User: The target is a stress-response A/B barrel domain-containing protein from Pseudonocardiaceae: MATYVQIFLRPLQARSVQSVVDEVGRAVGTQLLGDPAHLENSYVGVRDGTSVELFVDHGYEDDDDMPFSSHPYMLRFRTLKRDVADARAYMERTYAALKNTGNYSMFSTYDLQDLLHADTVAT

The starting design is a 64-residue minibinder: MPKRIRIVKVTVNVEDREVTVKAIVDEYEDGTITIHVYDYYDDDDDDYYDYDEVYNKLFEKLTQ

This is the structural model for those sequences.
């Protein structure tokens, strides 16, 4: 039974999907590859036993203080073999790297249910 | 550096159940592969299978 941590992103300026994929790939430290086996609009990579998936338009509705619908990119971290704490530490490092770009409104969640970090920018 | 990197979605049999496995496969010029499993589930969307067994079944299927 897998537990996930997530980062949600909205580019502050208009950007191509591939531009976002490339920048997120640099932040996670591995190339993100398109997933042709799925109809999902997603890109996947693995580093240090943790999988990372970038969904381009997840489609979730807003929930409580989590503005999902205005942050269409979701980066999902999962470990199948390692402690969930390792996936969270990797997410935390990635979050800091993306925040330091200054390019995104962003927040992070635990299992879509608990808001962890929020650096959102009003629209 | 791998010669080819691809994403696969393949079924394997684990504990008499069909398990769908999603992985990134790096293939090297000498024909060796490395596998990075990133998801698996059976017909009931259950994933209570041992990761190492799933990995080994996938490896066997890809190298037959």
């Amino acid at each position: 039974m897998a537990t996930y941590v997530q980062i949600f992103l909205r580019p502050l300026q208009a950007r191509s999907v591939q531009s976002v994929v490339d920048e997120v790939g640099r932040a996670v430290g591995t190339q993100l590859l398109g997933d042709p086996a799925h109809l999902e609009n997603s890109y996947v990579g693995v580093r240090d036993g943790t999988s990372v998936e970038l969904f381009v338009d997840h489609g979730y509705e807003d929930d409580d203080d989590m503005p999902f619908s205005s942050h269409p990119y979701m980066l999902r971290f999962r470990t199948l073999k390692r402690d969930v704490a390792d996936a969270r530490a990797y997410m935390e490092r990635t979050y800091a790297a993306l925040k330091n770009t200054g390019n995104y409104s962003m927040f992070s969640t635990y299992d879509l249910q608990d808001l962890l970090h929020a650096d959102t920018v009003a629209t | 550096m791998p010669k080819r990197i691809r994403i696969v979605k393949v079924t394997v049999n684990v504990e008499d159940r069909e398990v769908t496995v999603k992985a990134i496969v790096d293939e090297y010029e000498d024909g060796t592969i490395t596998i990075h499993v990133y998801d698996y589930y059976d017909d009931d969307d259950d994933d209570y299978y041992d990761y190492d067994e799933v990995y080994n079944k996938l490896f066997e299927k890809l190298t037959q």

Which site are we considering?

Expert: It spans the target's strand residues Val44, Gly45, Val46, Ser51 and Arg78, and loop residues including Leu33 to Pro36, Gly49 and Leu80 to Arg82. All structures and binding outcomes here are computed, not measured. The starting binder, our first working design, has no reliably predicted position on the target.

User: Should the binder substitutions D16G and Y48D be avoided?

Expert: As a pair, yes: predicted binding drops. Both are in loops, one removing a negative charge and the other adding one. Neither design docks convincingly, so contacts cannot explain the drop.

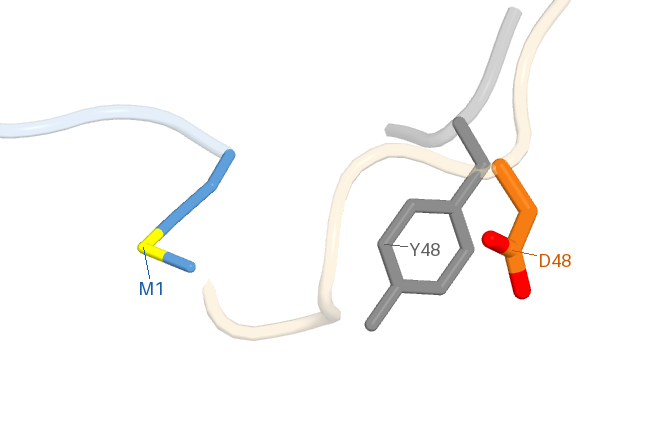
Y48D near target Met1, with old side chains gray, new ones orange and target residues blue. The close-ups each come from a single predicted structure, whose polar contacts are dashed; the text goes by what most predictions agree on, which may be fewer bonds.

User: How does a variant with I24Y, Y48M and Y51L compare with the working design?

Expert: Its predicted affinity falls short. The second strand gains an aromatic ring while a loop and the helix each lose one, and the placement stays uncertain.

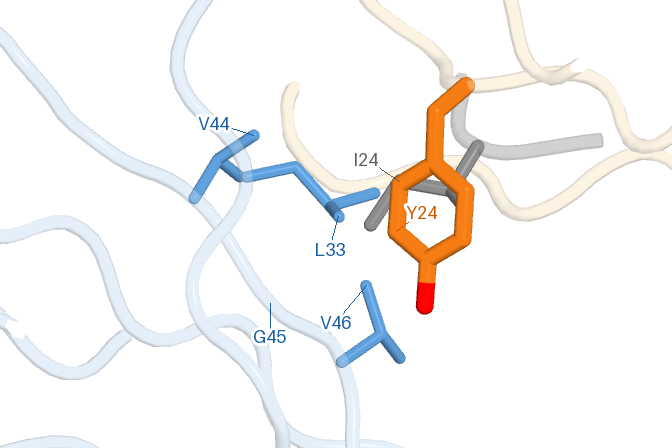
I24Y with target Leu33, Val44, Gly45 and Val46.

User: Would you rate V37P with Y48D as positive, negative or null?

Expert: Negative, the prediction says. Proline removes a backbone hydrogen-bond donor from the third strand, but without a dependable pose neither substitution can be blamed.

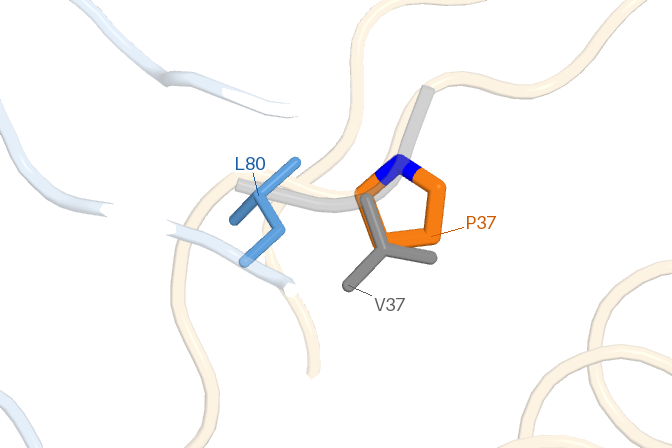
V37P beside target Leu80.

User: Do I5S, I35A and Y48D make a weaker binder?

Expert: Yes, weaker by prediction. The first and third strands each lose a bulky hydrophobic side chain, and no clear interface emerges. Y48D recurs in these setbacks, though never alone.

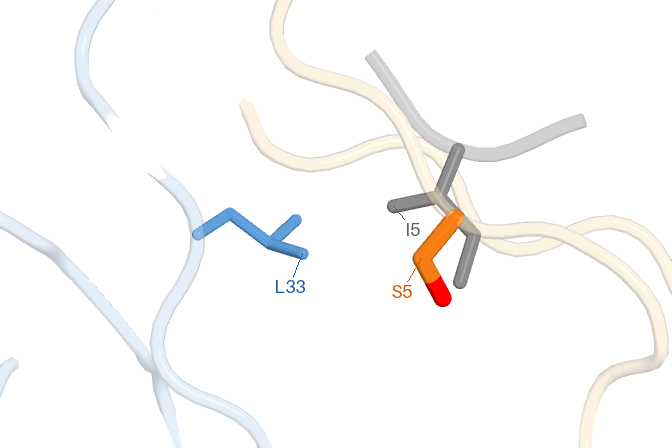
I5S beside target Leu33.

User: How would binding shift with I7S, K22F and I24A?

Expert: It is predicted to weaken. Two strand isoleucines shrink and a lysine turns aromatic. Docking remains unresolved, so the starting sequence stays.

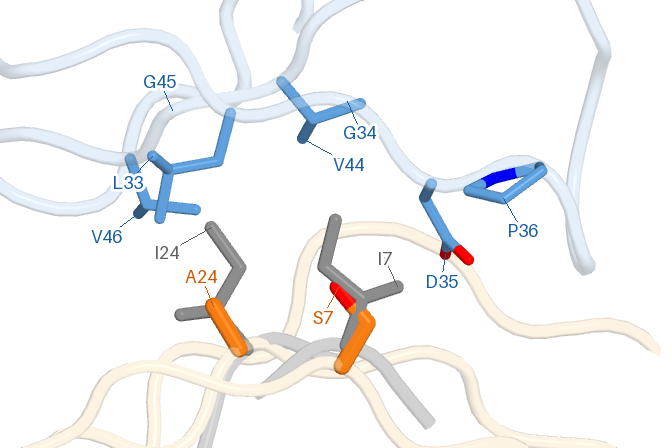
I7S and I24A with target Leu33 to Pro36 and Val44 to Val46.

User: Should K22Y with Y40M be avoided?

Expert: Not necessarily; the step is neutral in the prediction. A pose does appear, with binder Tyr22 against target Ala37 and Met40 grazing target Leu80. It brings no clear advantage, so neither substitution is kept.

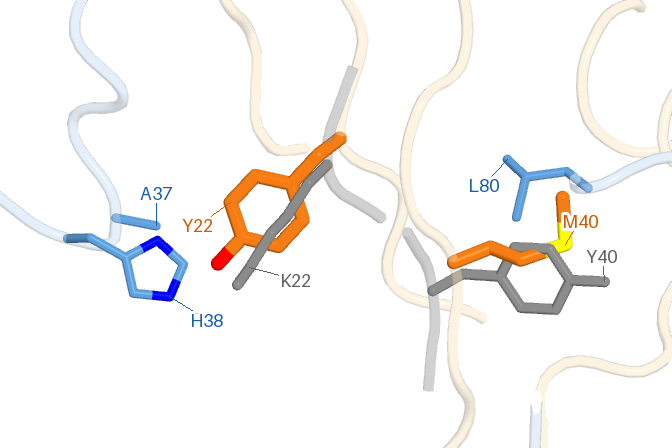
K22Y and Y40M with target Ala37, His38 and Leu80.

User: How does the D16G, H36N and V37P variant compare?

Expert: It outperforms the working design in predicted affinity and replaces it. The binder now has a defined position, with Asn36 resting on target Val46 and Pro37 brushing target Val46 and Leu80. Gly16 makes no lasting contact. D16G and V37P each fared worse alongside Y48D, so the accompanying substitutions seem to matter.

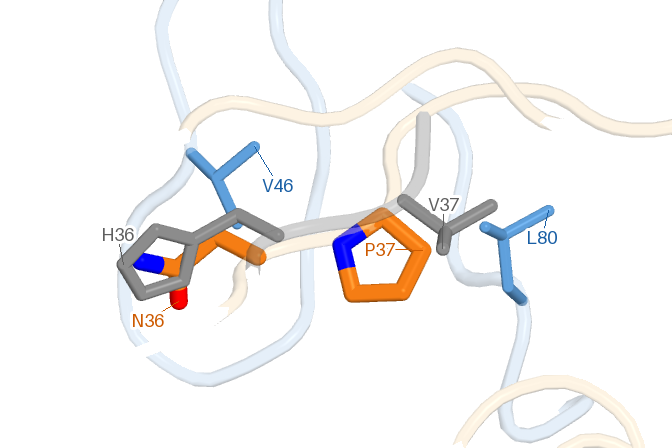
H36N and V37P with target Val46 and Leu80.

User: How do you rate Y38E, D39S and Y51H?

Expert: Strongly negative in the prediction, and the defined pose is lost. Binder Tyr38 had hydrogen-bonded to target Asp35, packed against Val44 and Glu53, and made a backbone hydrogen bond to Ser51. Binder Asp39 had a salt bridge with target Arg78, and Tyr51 lay against target Leu80 and Lys81. Glutamate may be unwelcome near those target acids, and serine cannot form a salt bridge, but the effects cannot be separated.

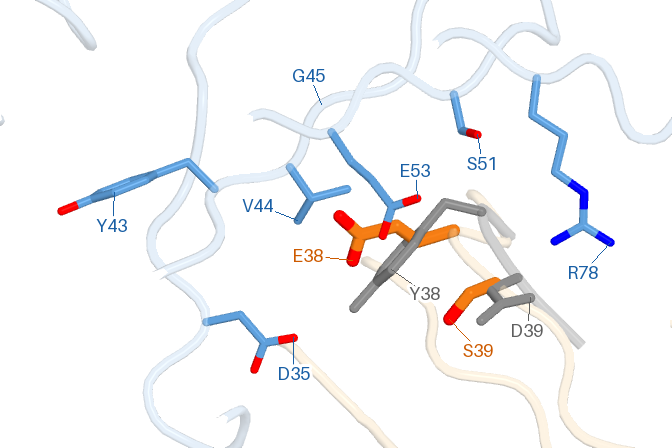
Y38E and D39S laid onto the earlier pose, with target Asp35, Val44, Ser51, Glu53 and Arg78.

User: Do N36L, D50N and Y51I weaken binding?

Expert: No, predicted binding is about unchanged, and they are not kept. Leu36 still meets target Val46, but position 50 loses its faint contact with target Arg82, and Ile51 leaves target Leu80 and Lys81. Binder Lys22 gains a salt bridge with target Glu53, possibly compensating, although it also nears the like-charged Arg76.

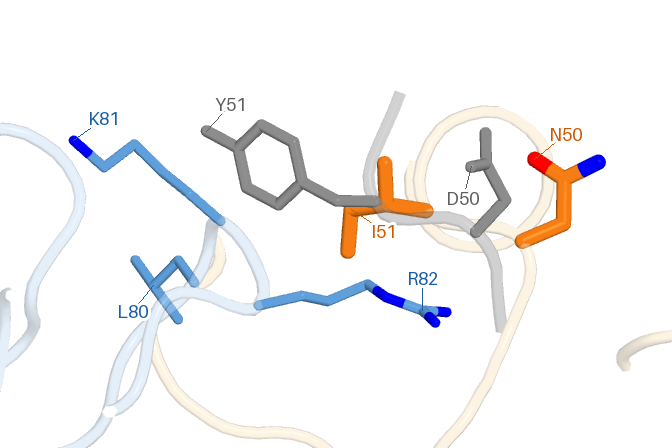
Y51I and D50N with target Leu80, Lys81 and Arg82.

User: What would Y38F, D47E and D50N do to binding?

Expert: It is not expected to shift much, so the working design stands. Phe38 lacks the hydroxyl and the hydrogen bond to target Asp35, yet packs against target Leu39 and Val44. Glu47 gives up the aspartate's contacts with the target's N-terminus and Arg78, and Asn50 makes no stable contact. New packing by binder Ile7 on target His38 and Leu39 may offset the losses.

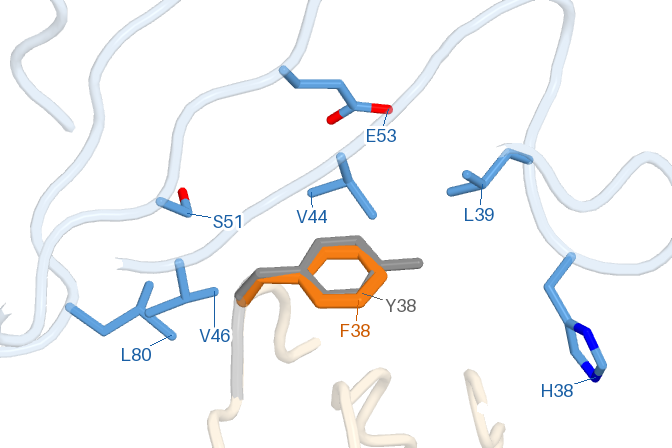
Y38F with target His38, Leu39, Val44 and Val46.

User: Should I5S with R6Y be avoided?

Expert: No, the pair boosts predicted binding and is carried forward. In the first strand, Ile5 only skimmed target Gln31 and Leu33, whereas Ser5 sits against Leu33. Tyr6 touches that leucine lightly, where arginine had no persistent contact. The smaller residue may let the strand settle closer, though either substitution could be responsible.

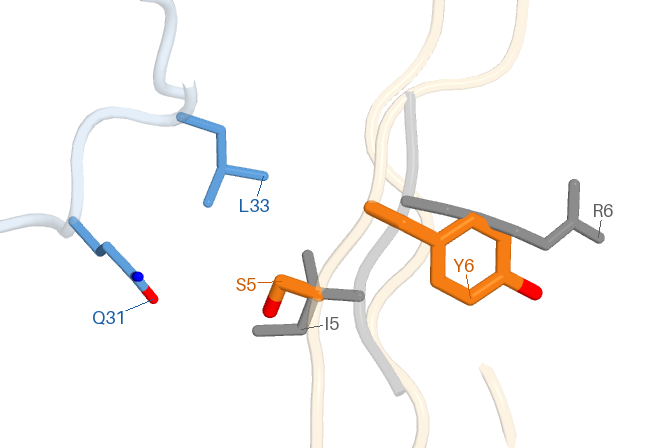
I5S and R6Y with target Gln31 and Leu33.

User: How does the I7V, K22E and P37L variant compare?

Expert: It falls far short in predicted affinity and no longer docks reliably. Binder Ile7 had packed against target Leu33, Asp35 and Val44, and valine has less reach. Lys22 lay at the edge of target Asp35 and His38, where glutamate might be repelled by the aspartate. Pro37's light contacts with target Val46 and Leu80 go too.

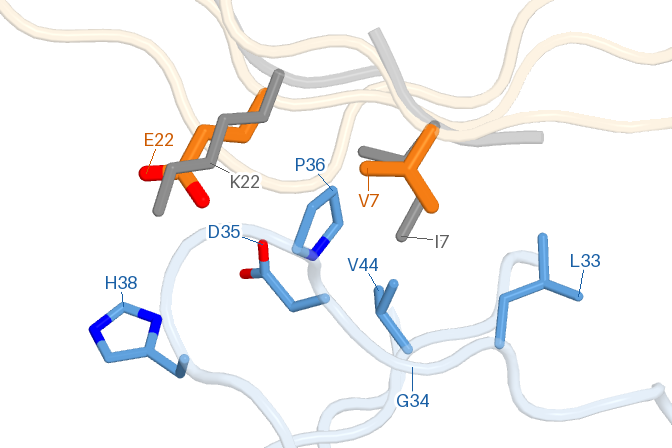
I7V and K22E laid onto the earlier pose, with target Leu33, Asp35, His38 and Val44.

User: Are T11V, A23G and Y55K positive, negative or null?

Expert: Strongly positive by prediction, and all join the working design. None of these positions holds a contact with the target before or after. Elsewhere, binder Ile24 gains packing on target Val46 as Asn36 loses it, and Tyr51 reaches target Gly49. The benefit may come indirectly, from how the binder folds or sits.

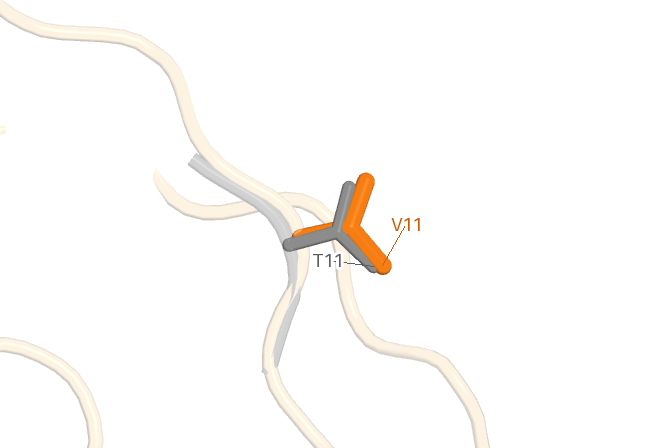
T11V, with the old binder laid onto the new pose and no target residue close enough to draw.

User: Do V10A, E18D and I35A make it a weaker binder?

Expert: No, a stronger one in the prediction, so they are kept. Each shortens a strand side chain that has no stable target contact in either form. The contacts do not explain this gain.

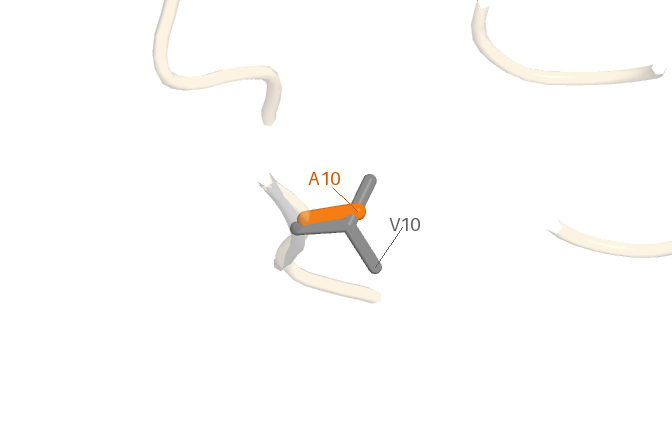
V10A, with no target residue close enough to draw.

User: How would binding shift with I7E, Y38F and Y48D?

Expert: It is predicted to weaken greatly. Ile7 packed against target Leu33, Pro36 and Val44, while Glu7 retains only Val44. Phe38 preserves the tyrosine's contacts, and Asp48 stays against target Arg82 and even adds a salt bridge. A charge on the hydrophobic patch at position 7 is a plausible cause, although Y48D also accompanied earlier declines.

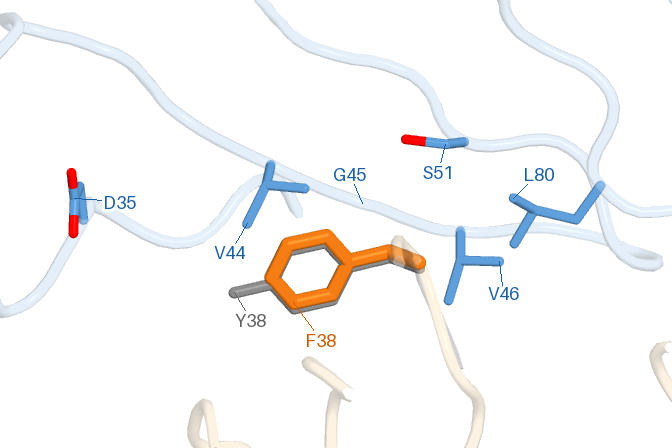
Y38F with target Val44, Val46 and Ser51.

User: Should S5D, Y40K and Y51W be avoided?

Expert: Together, yes: predicted binding drops sharply and the pose becomes uncertain. Asp5 brings a charge to where serine met target Leu33. Tyr40 had packed on target Leu80 and hydrogen-bonded to its backbone, and lysine may suit that basic neighborhood poorly. Tryptophan could crowd Tyr51's place against target Gly49, Leu80 and Lys81.

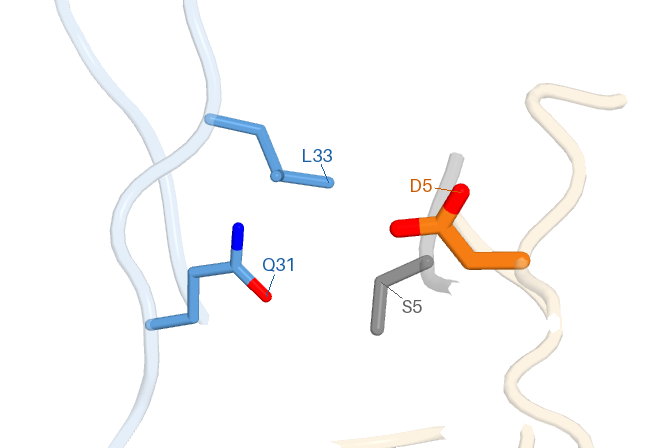
S5D laid onto the earlier pose, with target Gln31 and Leu33.

User: How does I7S with Y51R compare?

Expert: It falls far below the working design in predicted affinity, with no trustworthy placement. Serine probably cannot replace Ile7's packing on target Leu33, Pro36 and Val44, and Arg51 would put positive charge beside target Lys81. Either could account for the loss.

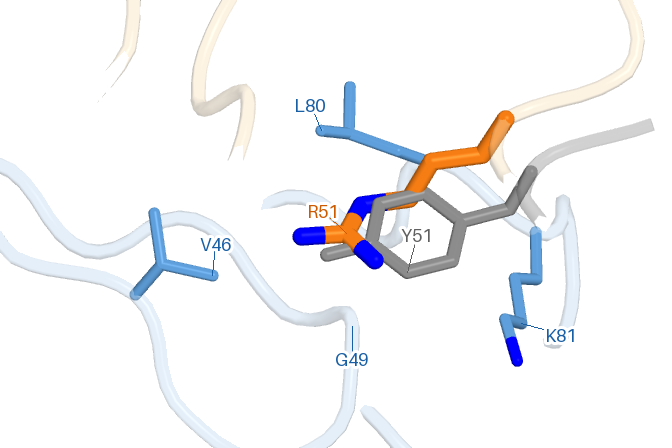
Y51R with target Val46, Gly49, Leu80 and Lys81.

User: Which design is best overall?

Expert: The one carrying I5S, R6Y, V10A, T11V, D16G, E18D, A23G, I35A, H36N, V37P and Y55K. It is predicted to bind far better than the start, with a confidently modelled interface.

Its sequence is: MPKRSYIVKAVVNVEGRDVTVKGIVDEYEDGTITANPYDYYDDDDDDYYDYDEVKNKLFEKLTQ

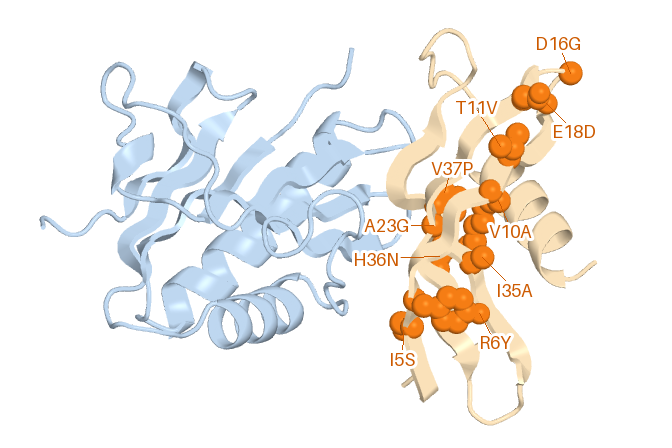
The final complex, with the target pale blue, the binder pale orange and side chains that differ from the start as orange spheres.

User: What does this target want from a binder?

Expert: The predictions favor hydrophobic cover for the target's Leu33, Pro36 and Val44 to Val46, supplied by binder Ile7, Ile24 and Tyr38, with a small Ser5 beside Leu33. Position 38 also makes a backbone hydrogen bond to target Ser51, and its ring appears to matter more than its hydroxyl.

On the basic side, they favor binder Asp39 and Asp47 pairing with target Arg78, and tyrosines at 40, 48 and 51 lying along target Leu80 to Arg82. The contacts of Asp47 and Tyr51 look less essential, since each was lost in a neutral step.

They disfavor shrinking or charging Ile7, acids at 5, 38 or 48, and positive charges at 40 or 51. Every substitution came with others, so these are inferences about combinations.